Minibinder design against bacterial very short patch repair endonuclease

Target sequence: MADKLSPERRSRNMAAIRSKNTKPEMIVRSMVHGLGFRYRLHRKDLPGKPDLVFGPRRKVIFVHGCFWHLHPDPDCKDARIPQSRRGYWLPKLTRNTERDRDHVQQLEAMGWQVLVIWECEVRRPDDLRAKISAFLSP

Starting binder, 69 residues: DEELTEDEYDQMMYILMKLFRIFKKKGITDEEEMFKKFLKALKARGLGGFSKKLFRKVFKKVLKDFKKQ

Predicted complex (target, then binder):
């Protein structure tokens, strides 16, 4: 049986759980900042309201939840739909992917380059950092 | 008359699906502990603006469905 926790240790354990659940967008922002790139959050009239906007570079980054945006990687466990509710979820999530595609096409027509980062990718930070650096480099 | 939008209900159902899988894995059976963790997860996602009565109603419904599987 685990140790009977003091109030202070129990409080510290809950804080650690919360930090492990940090929103993937915040992780990506911190990573971009650490790489030395400047960005804006959300600009008016950009299709899909990208999570990070790099105006001078004409580049944008979306950070997508794997379940809600149907990450197409078959190995992604975060994108799995419960079989018992497939008829409910699949039409809803498919509409999201169609909107995502439309937004990317609109942005590209306006001269923006687009990178999509999936929430599961934050669990491999070295790979993600390299992807972001390559995308943002001239 | 407190009502959830479809999107809000979907988010709550998704949160509960993930939490119940964790609780099952860890052998957590105390429903009040489960409910407190559900409330915490809702606040972290900006969904904490509803009454506890509504949250408990959603929690109990989804828990019953989960126990039948």
């Amino acid at each position: 049986m685990a140790d009977k926790l003091s109030p202070e240790r129990r409080s510290r354990n809950m804080a650690a759980i919360r930090s492990k659940n940090t929103k993937p967008e915040m992780i990506v922002r911190s990573m971009v900042h650490g790489l030395g790139f400047r960005y804006r959050l959300h600009r008016k009239d950009l299709p899909g309201k990208p999570d990070l906007v790099f105006g001078p570079r004409r580049k944008v980054i979306f950070v997508h939840g794997c379940f809600w945006h149907l990450h197409p990687d078959p190995d992604c466990k975060d994108a799995r739909i419960p079989q018992s509710r497939r008829g409910y979820w699949l039409p809803k999530l498919t509409r999201n992917t169609e909107r995502d595609r439309d937004h990317v096409q609109q942005l590209e027509a306006m001269g923006w380059q687009v990178l999509v980062i999936w929430e599961c990718e934050v669990r491999r930070p070295d790979d993600l950092r390299a992807k972001i650096s390559a995308f943002l480099s001239p | 008359d407190e009502e959830l939008t479809e999107d809000e209900y979907d988010q709550m159902m998704y949160i509960l699906m993930k939490l119940f899988r964790i609780f099952k894995k860890k052998g957590i059976t105390d429903e009040e502990e489960m409910f407190k963790k559900f409330l915490k997860a809702l606040k972290a996602r900006g969904l904490g603006g509803f009454s506890k009565k509504l949250f408990r109603k959603v929690f109990k419904k989804v828990l019953k469905d989960f126990k039948k599987q």

The site on the endonuclease combined an aromatic and nonpolar patch (F67, W68, P82, Y88, W89) with basic residues (K77, R80, R85, K92) and a helical stretch from P7 to R18. The starting binder engaged it mainly through helix 1, while binder D65 in helix 3 formed a salt bridge with target R85. All structures and effects on binding described here were predicted by computer, with none measured in a laboratory.

Mutations always refer to the binder. Each candidate was made from, and compared with, the working design, meaning the best design up to that point.

1. D10G and Q11L changed neighbors in helix 1. Binder D10 had rested against target W68, Y88, W89 and K92, with a hydrogen bond to Y88 and a salt bridge to K92, and binder Q11 had touched target W68. This variant was predicted to bind far less strongly, and the starting design was retained. The candidate could not be placed reliably on the target, so its contacts were unknown. Glycine removes the aspartate's interactions and tends to destabilize helices, making D10G the likelier cause.

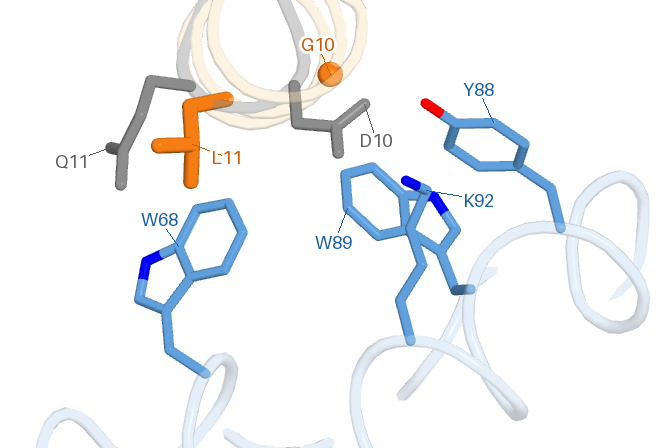
D10G and Q11L laid onto the earlier pose, with old side chains gray, new ones orange, and target W68, Y88, W89 and K92 blue. The close-ups each come from a single predicted structure, whose polar contacts are dashed; the text follows the consensus of the predictions, so the two can differ.

2. Q11M replaced the glutamine beside target W68, and F55R changed a helix 3 residue with no lasting target contact. Within the binder, these changes increased predicted affinity, and both entered the working design. Binder M11 still lay against target W68, while R55 stayed off the interface. Methionine may have suited the tryptophan ring, but the contact partners were unchanged and neither mutation was tested alone.

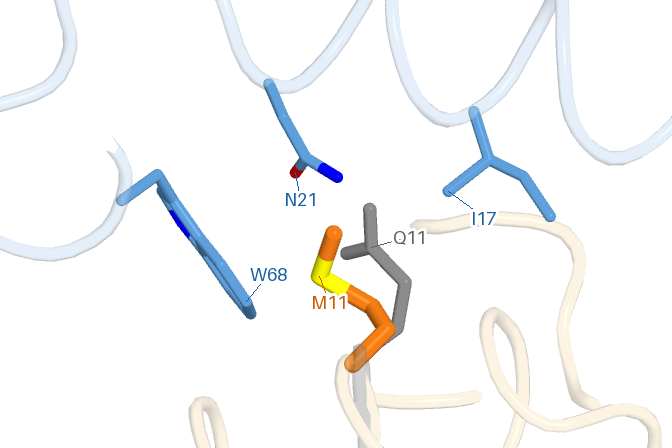
Q11M near target I17, N21 and W68, with the old binder laid onto the new pose.

3. E6D, R21I and F50I came next. Binder E6 had formed a salt bridge with target K92, R21 had hydrogen-bonded to the backbone of target R80 despite their like charges, and F50 had grazed target R10. The predicted consequence was weakened binding, and the candidate was dropped. None of the new side chains held a contact, and the binder shifted, with its M13 leaving target R85. Aspartate may have been too short to reach the lysine, and an isoleucine side chain cannot donate a hydrogen bond.

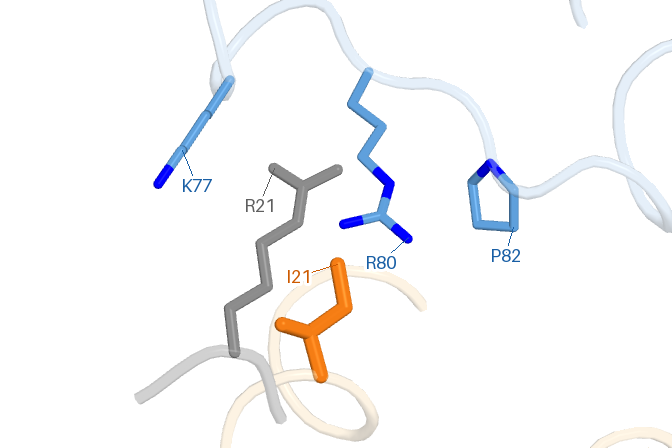
R21I with target K77, R80 and P82.

4. M13F, R45K and F66L altered one residue in each helix. Binder M13 had lain against target R85, Y88 and W89, R45 had brushed target I17, and F66 had made no regular contact. The prediction was a far better binder, which became the working design. Binder F13 sat among target P82, R85 and W89, L66 reached target P82, and K68 gained contact with target S84. An aromatic ring plausibly fitted well against proline, arginine and tryptophan, although L66 may have shared the credit.

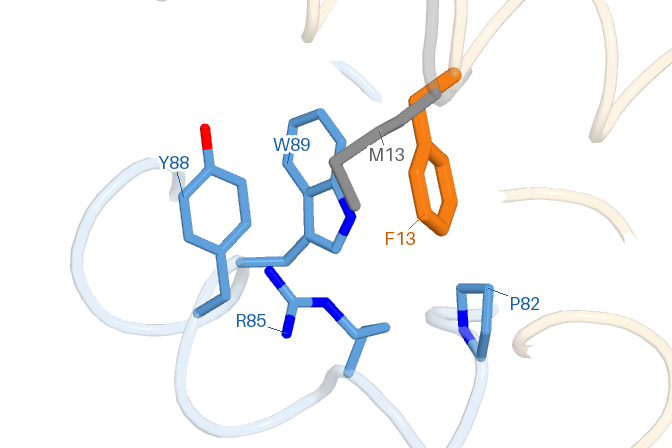
M13F with target P82, R85, Y88 and W89.

5. K36Q and K61E replaced lysines in helices 2 and 3, neither in sustained contact with the target. The variant was modelled as a worse binder than the working design and was set aside. The new residues also stayed clear of the target, so the contacts did not explain the loss.

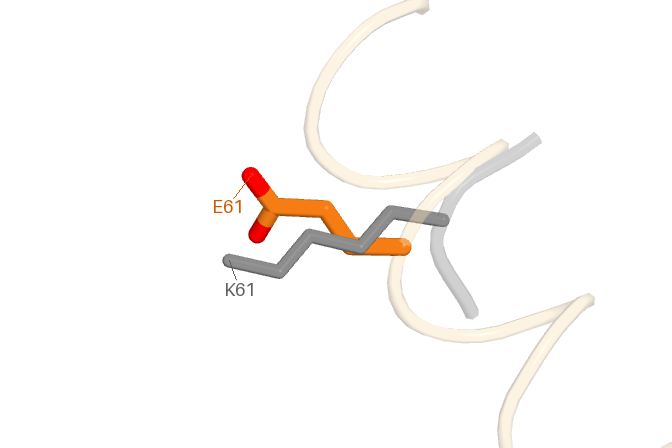
K61E, with no target residue close enough to be drawn.

6. E8W, D65Q and K68Y were combined. Binder E8 had formed a salt bridge with target R10 and touched target M14, D65 had paired with target R85, and K68 had leaned on target S84. This variant was expected to bind far less strongly and was discarded. In a shifted pose, binder W8 lay against target R10 and M14, Q65 kept a backbone hydrogen bond to target S84, and Y68 only skimmed that serine. Losing the salt bridges to the arginines probably outweighed any packing by the tryptophan.

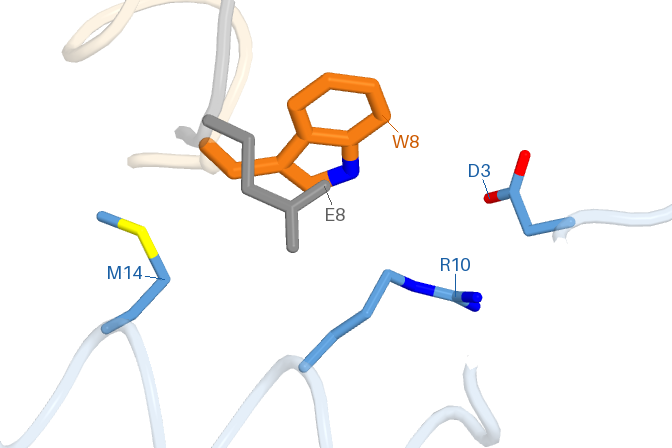
E8W with target D3, R10 and M14.

7. Y9Q, E33K and A44K involved peripheral positions, of which only binder Y9 had even brushed target Y88. Within the binder, the changes raised computed affinity, and all three were carried forward. None of the new side chains engaged the target consistently, though binder L47 moved from target I17 to target M14. The contacts gave no clear reason for the gain.

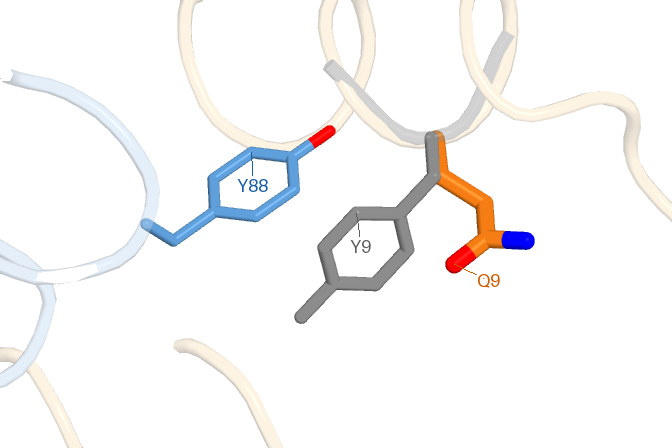
Y9Q with target Y88.

8. F13P replaced the ring lying among target P82, R85 and W89, while K36E and K37I changed helix 2 residues away from the interface. The modelled consequence was greatly weakened binding, so the working design stood. Binder P13 touched target Y88 and W89 but missed P82 and R85, and binder D10 no longer packed against target Y88. Proline probably cost both the ring's packing and some of the regularity of helix 1.

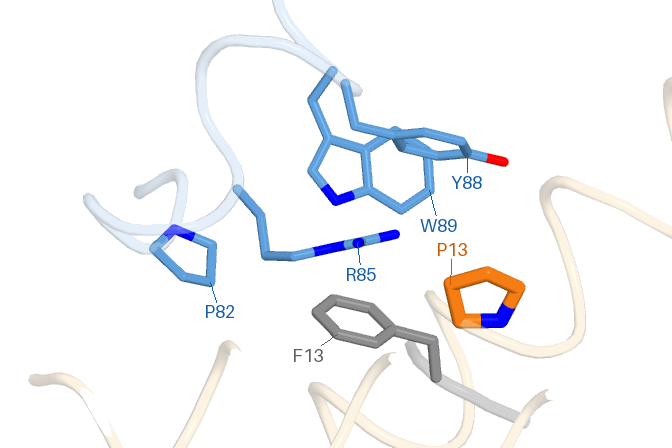
F13P with target P82, R85, Y88 and W89.

9. E6R, M11L and R21L all fell in helix 1. Binder E6 had paired with target K92, M11 by now touched target M14, R18 and W68, and R21 had bonded to the backbone of target R80. The prediction was a worse binder, and it was not kept. Binder R6 lay against target Y88, L11 retained only target M14, and L21 grazed target K77. The charge reversal, the lost hydrogen bond and leucine's shorter reach could each have contributed.

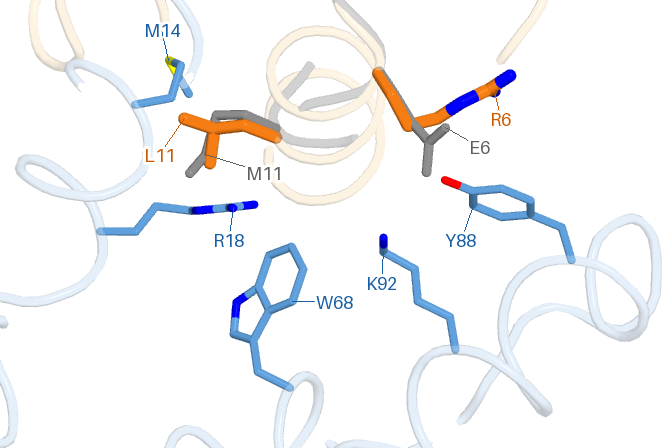
M11L and E6R with target M14, R18, W68, Y88 and K92.

10. F13I and Y14F changed adjacent aromatics, the first against target P82, R85 and W89 and the second against target F67 and W68. The variant was predicted to be a far worse binder than the working design and was dropped. Binder F14 kept the tyrosine's partners, whereas I13 lost target P82 and K68 lost target S84. This pointed to the smaller, branched isoleucine, though a role for the missing hydroxyl could not be excluded.

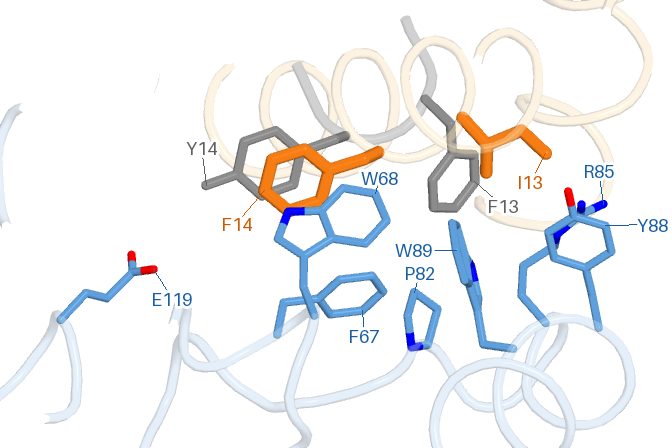
F13I and Y14F with target F67, W68, P82, R85, Y88, W89 and E119.

11. F13I was combined with I22K and K36Q. Of the old residues, only F13 had engaged the target, at P82, R85 and W89. This variant was computed to bind far less strongly and was not adopted. Binder I13 again missed target P82, K68 again left target S84, and K22 and Q36 made no lasting contact. The same losses alongside different mutations strengthened the inference that position 13 benefited from a ring spanning target P82 and W89.

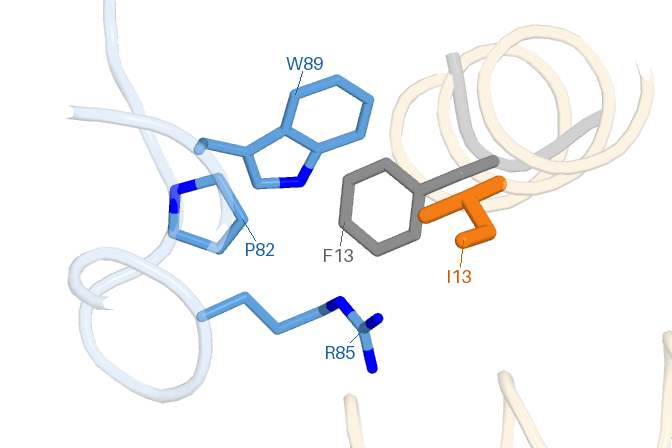
F13I with target P82, R85 and W89.

12. E8L and M11D moved an acidic group along helix 1. Binder E8 had paired with target R10 and touched target M14, while M11 had contacted target M14, R18 and W68. The changes decreased the binder's predicted affinity and were left out. Binder L8 had no stable partner, D11 scarcely reached target W68, and E3 lost its backbone hydrogen bond to target R10. The missing salt bridge was a likely cost, as was placing a short, charged side chain beside methionine and tryptophan.

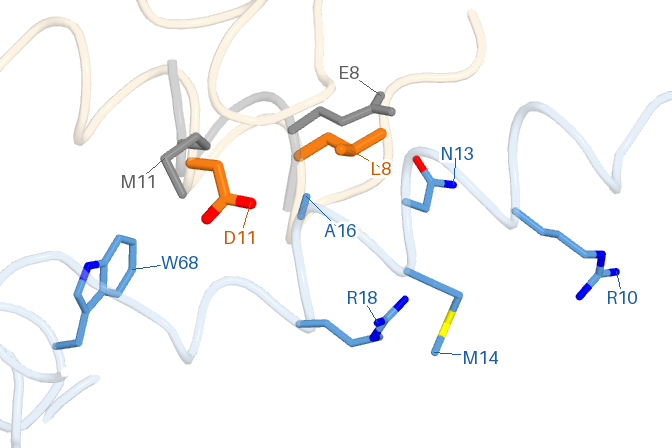
M11D and E8L with target R10, N13, M14, A16, R18 and W68.

13. D7W, F50Y and Q69Y each introduced an aromatic side chain. Binder D7 had hydrogen-bonded to target S11, touched target M14 and paired with target R18. Binder F50 had grazed target R10, and Q69 had lain against target P82 and Q83, bonding to the latter's backbone. The expected consequence was weakened binding, and the working design was unchanged. Binder W7 met target I17 and Y50 met target L5, but Y69 disengaged and M11 lost target M14 and R18. The new packing apparently did not repay the lost interactions.

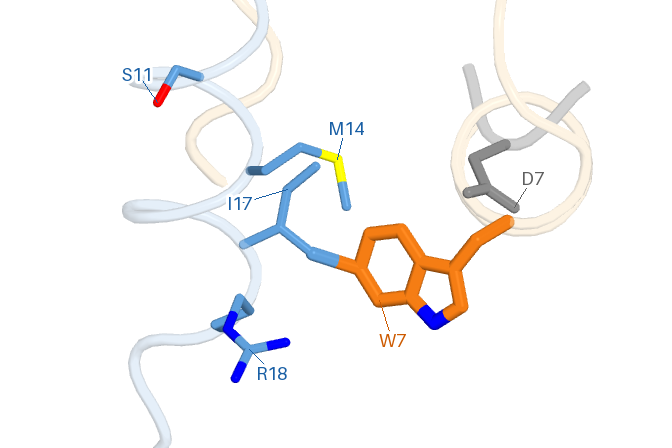
D7W with target S11, M14, I17 and R18.

14. M11Q and K45R restored two starting residues. Binder M11 had contacted target M14, R18 and W68, and K45 had lightly touched target M14 and I17. The prediction was essentially no change in binding, so the working design stayed. Binder Q11 kept target M14 and W68, and R45 rested on target I17. Glutamine resembles methionine in length and flexibility, which may have been enough. This also cautioned against crediting Q11M alone for candidate 2.

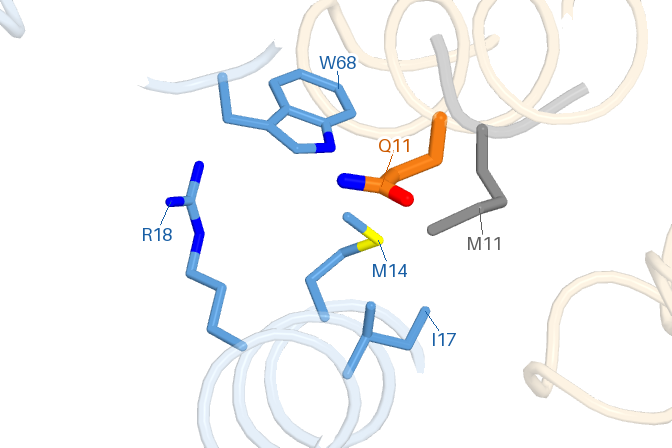
M11Q with target M14, I17, R18 and W68.

15. E8W, K45R and D65L were made together. Binder E8 and D65 had formed salt bridges with target R10 and R85 respectively, and K45 had skimmed target M14 and I17. The variant was modelled as a far worse binder than the working design and was discarded. The pose moved, leaving binder W8 and R45 without regular contacts, while L65 stayed against target R85 with no charge to offer. As in candidate 6, losing the acids was the likely cause, but their effects were not separated.

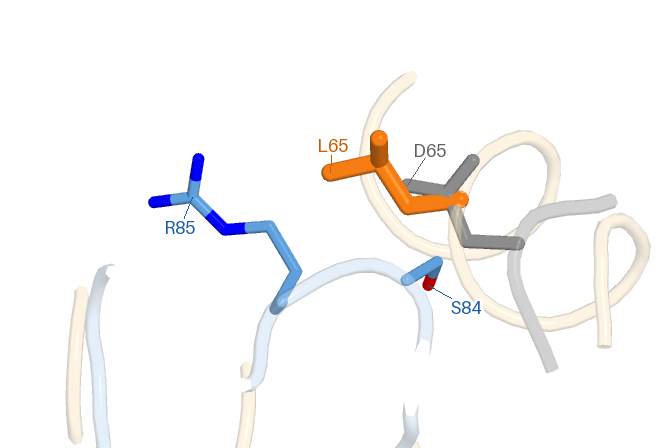
D65L with target S84 and R85.

16. T5I changed a loop residue lying against target P7 and R10, while F20Y and K44A changed residues with no persistent contact. The variant was predicted to be about as good a binder as the working design, which was retained. Binder I5 also reached target S11, and Y20 and A44 stayed off the interface. Isoleucine probably stood in for the similarly branched threonine, and the tolerated return to A44 suggested that A44K was not essential to the gain in candidate 7.

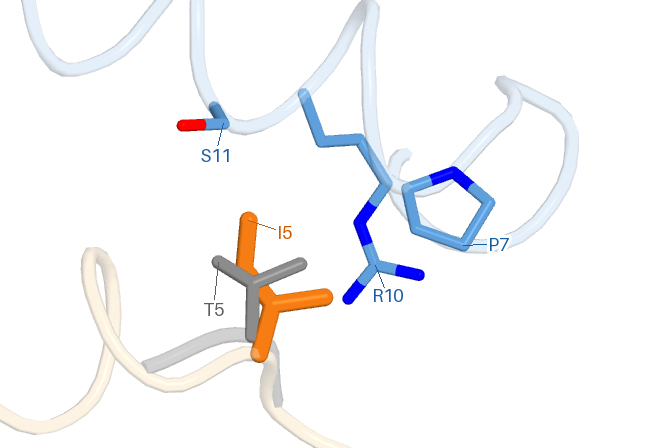
T5I with target P7, R10 and S11.

The best design overall was candidate 7, carrying Y9Q, Q11M, M13F, E33K, A44K, R45K, F55R and F66L. It was predicted to bind far better than the starting design, and its interface was modelled with confidence.

Final sequence: DEELTEDEQDMMFYILMKLFRIFKKKGITDEEKMFKKFLKALKKKGLGGFSKKLRRKVFKKVLKDLKKQ

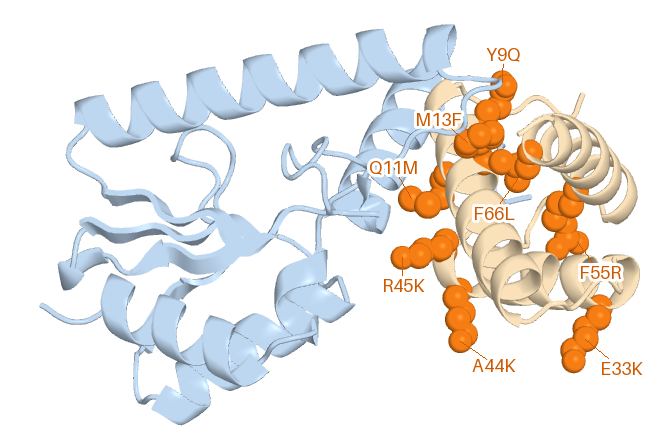
The final complex, with the target pale blue, the binder pale orange and side chains that differ from the start as orange spheres.

The predictions favored a binder whose helix 1 presented a nonpolar center edged with acids. At the center, binder F13 lay against target P82, R85 and W89, Y14 against target F67 and W68, and M17 and L66 against target P82. Position 13 did best with an aromatic ring, while position 11 accepted a long, flexible methionine or glutamine. Around them, binder E6 and D10 paired with target K92, D7 with target R18, E8 with target R10 and D65 with target R85. Binder R21 and Q69 added hydrogen bonds to the target backbone at R80 and Q83.

The predictions disfavored isoleucine or proline at binder position 13, and every candidate that shortened, neutralized or reversed an acid in those salt bridges, or gave up R21 or Q69. Large hydrophobic replacements did not make up for lost charge pairs. Because mutations always came in groups, these preferences remained inferences, best supported for keeping binder F13 and for keeping E8 together with D65.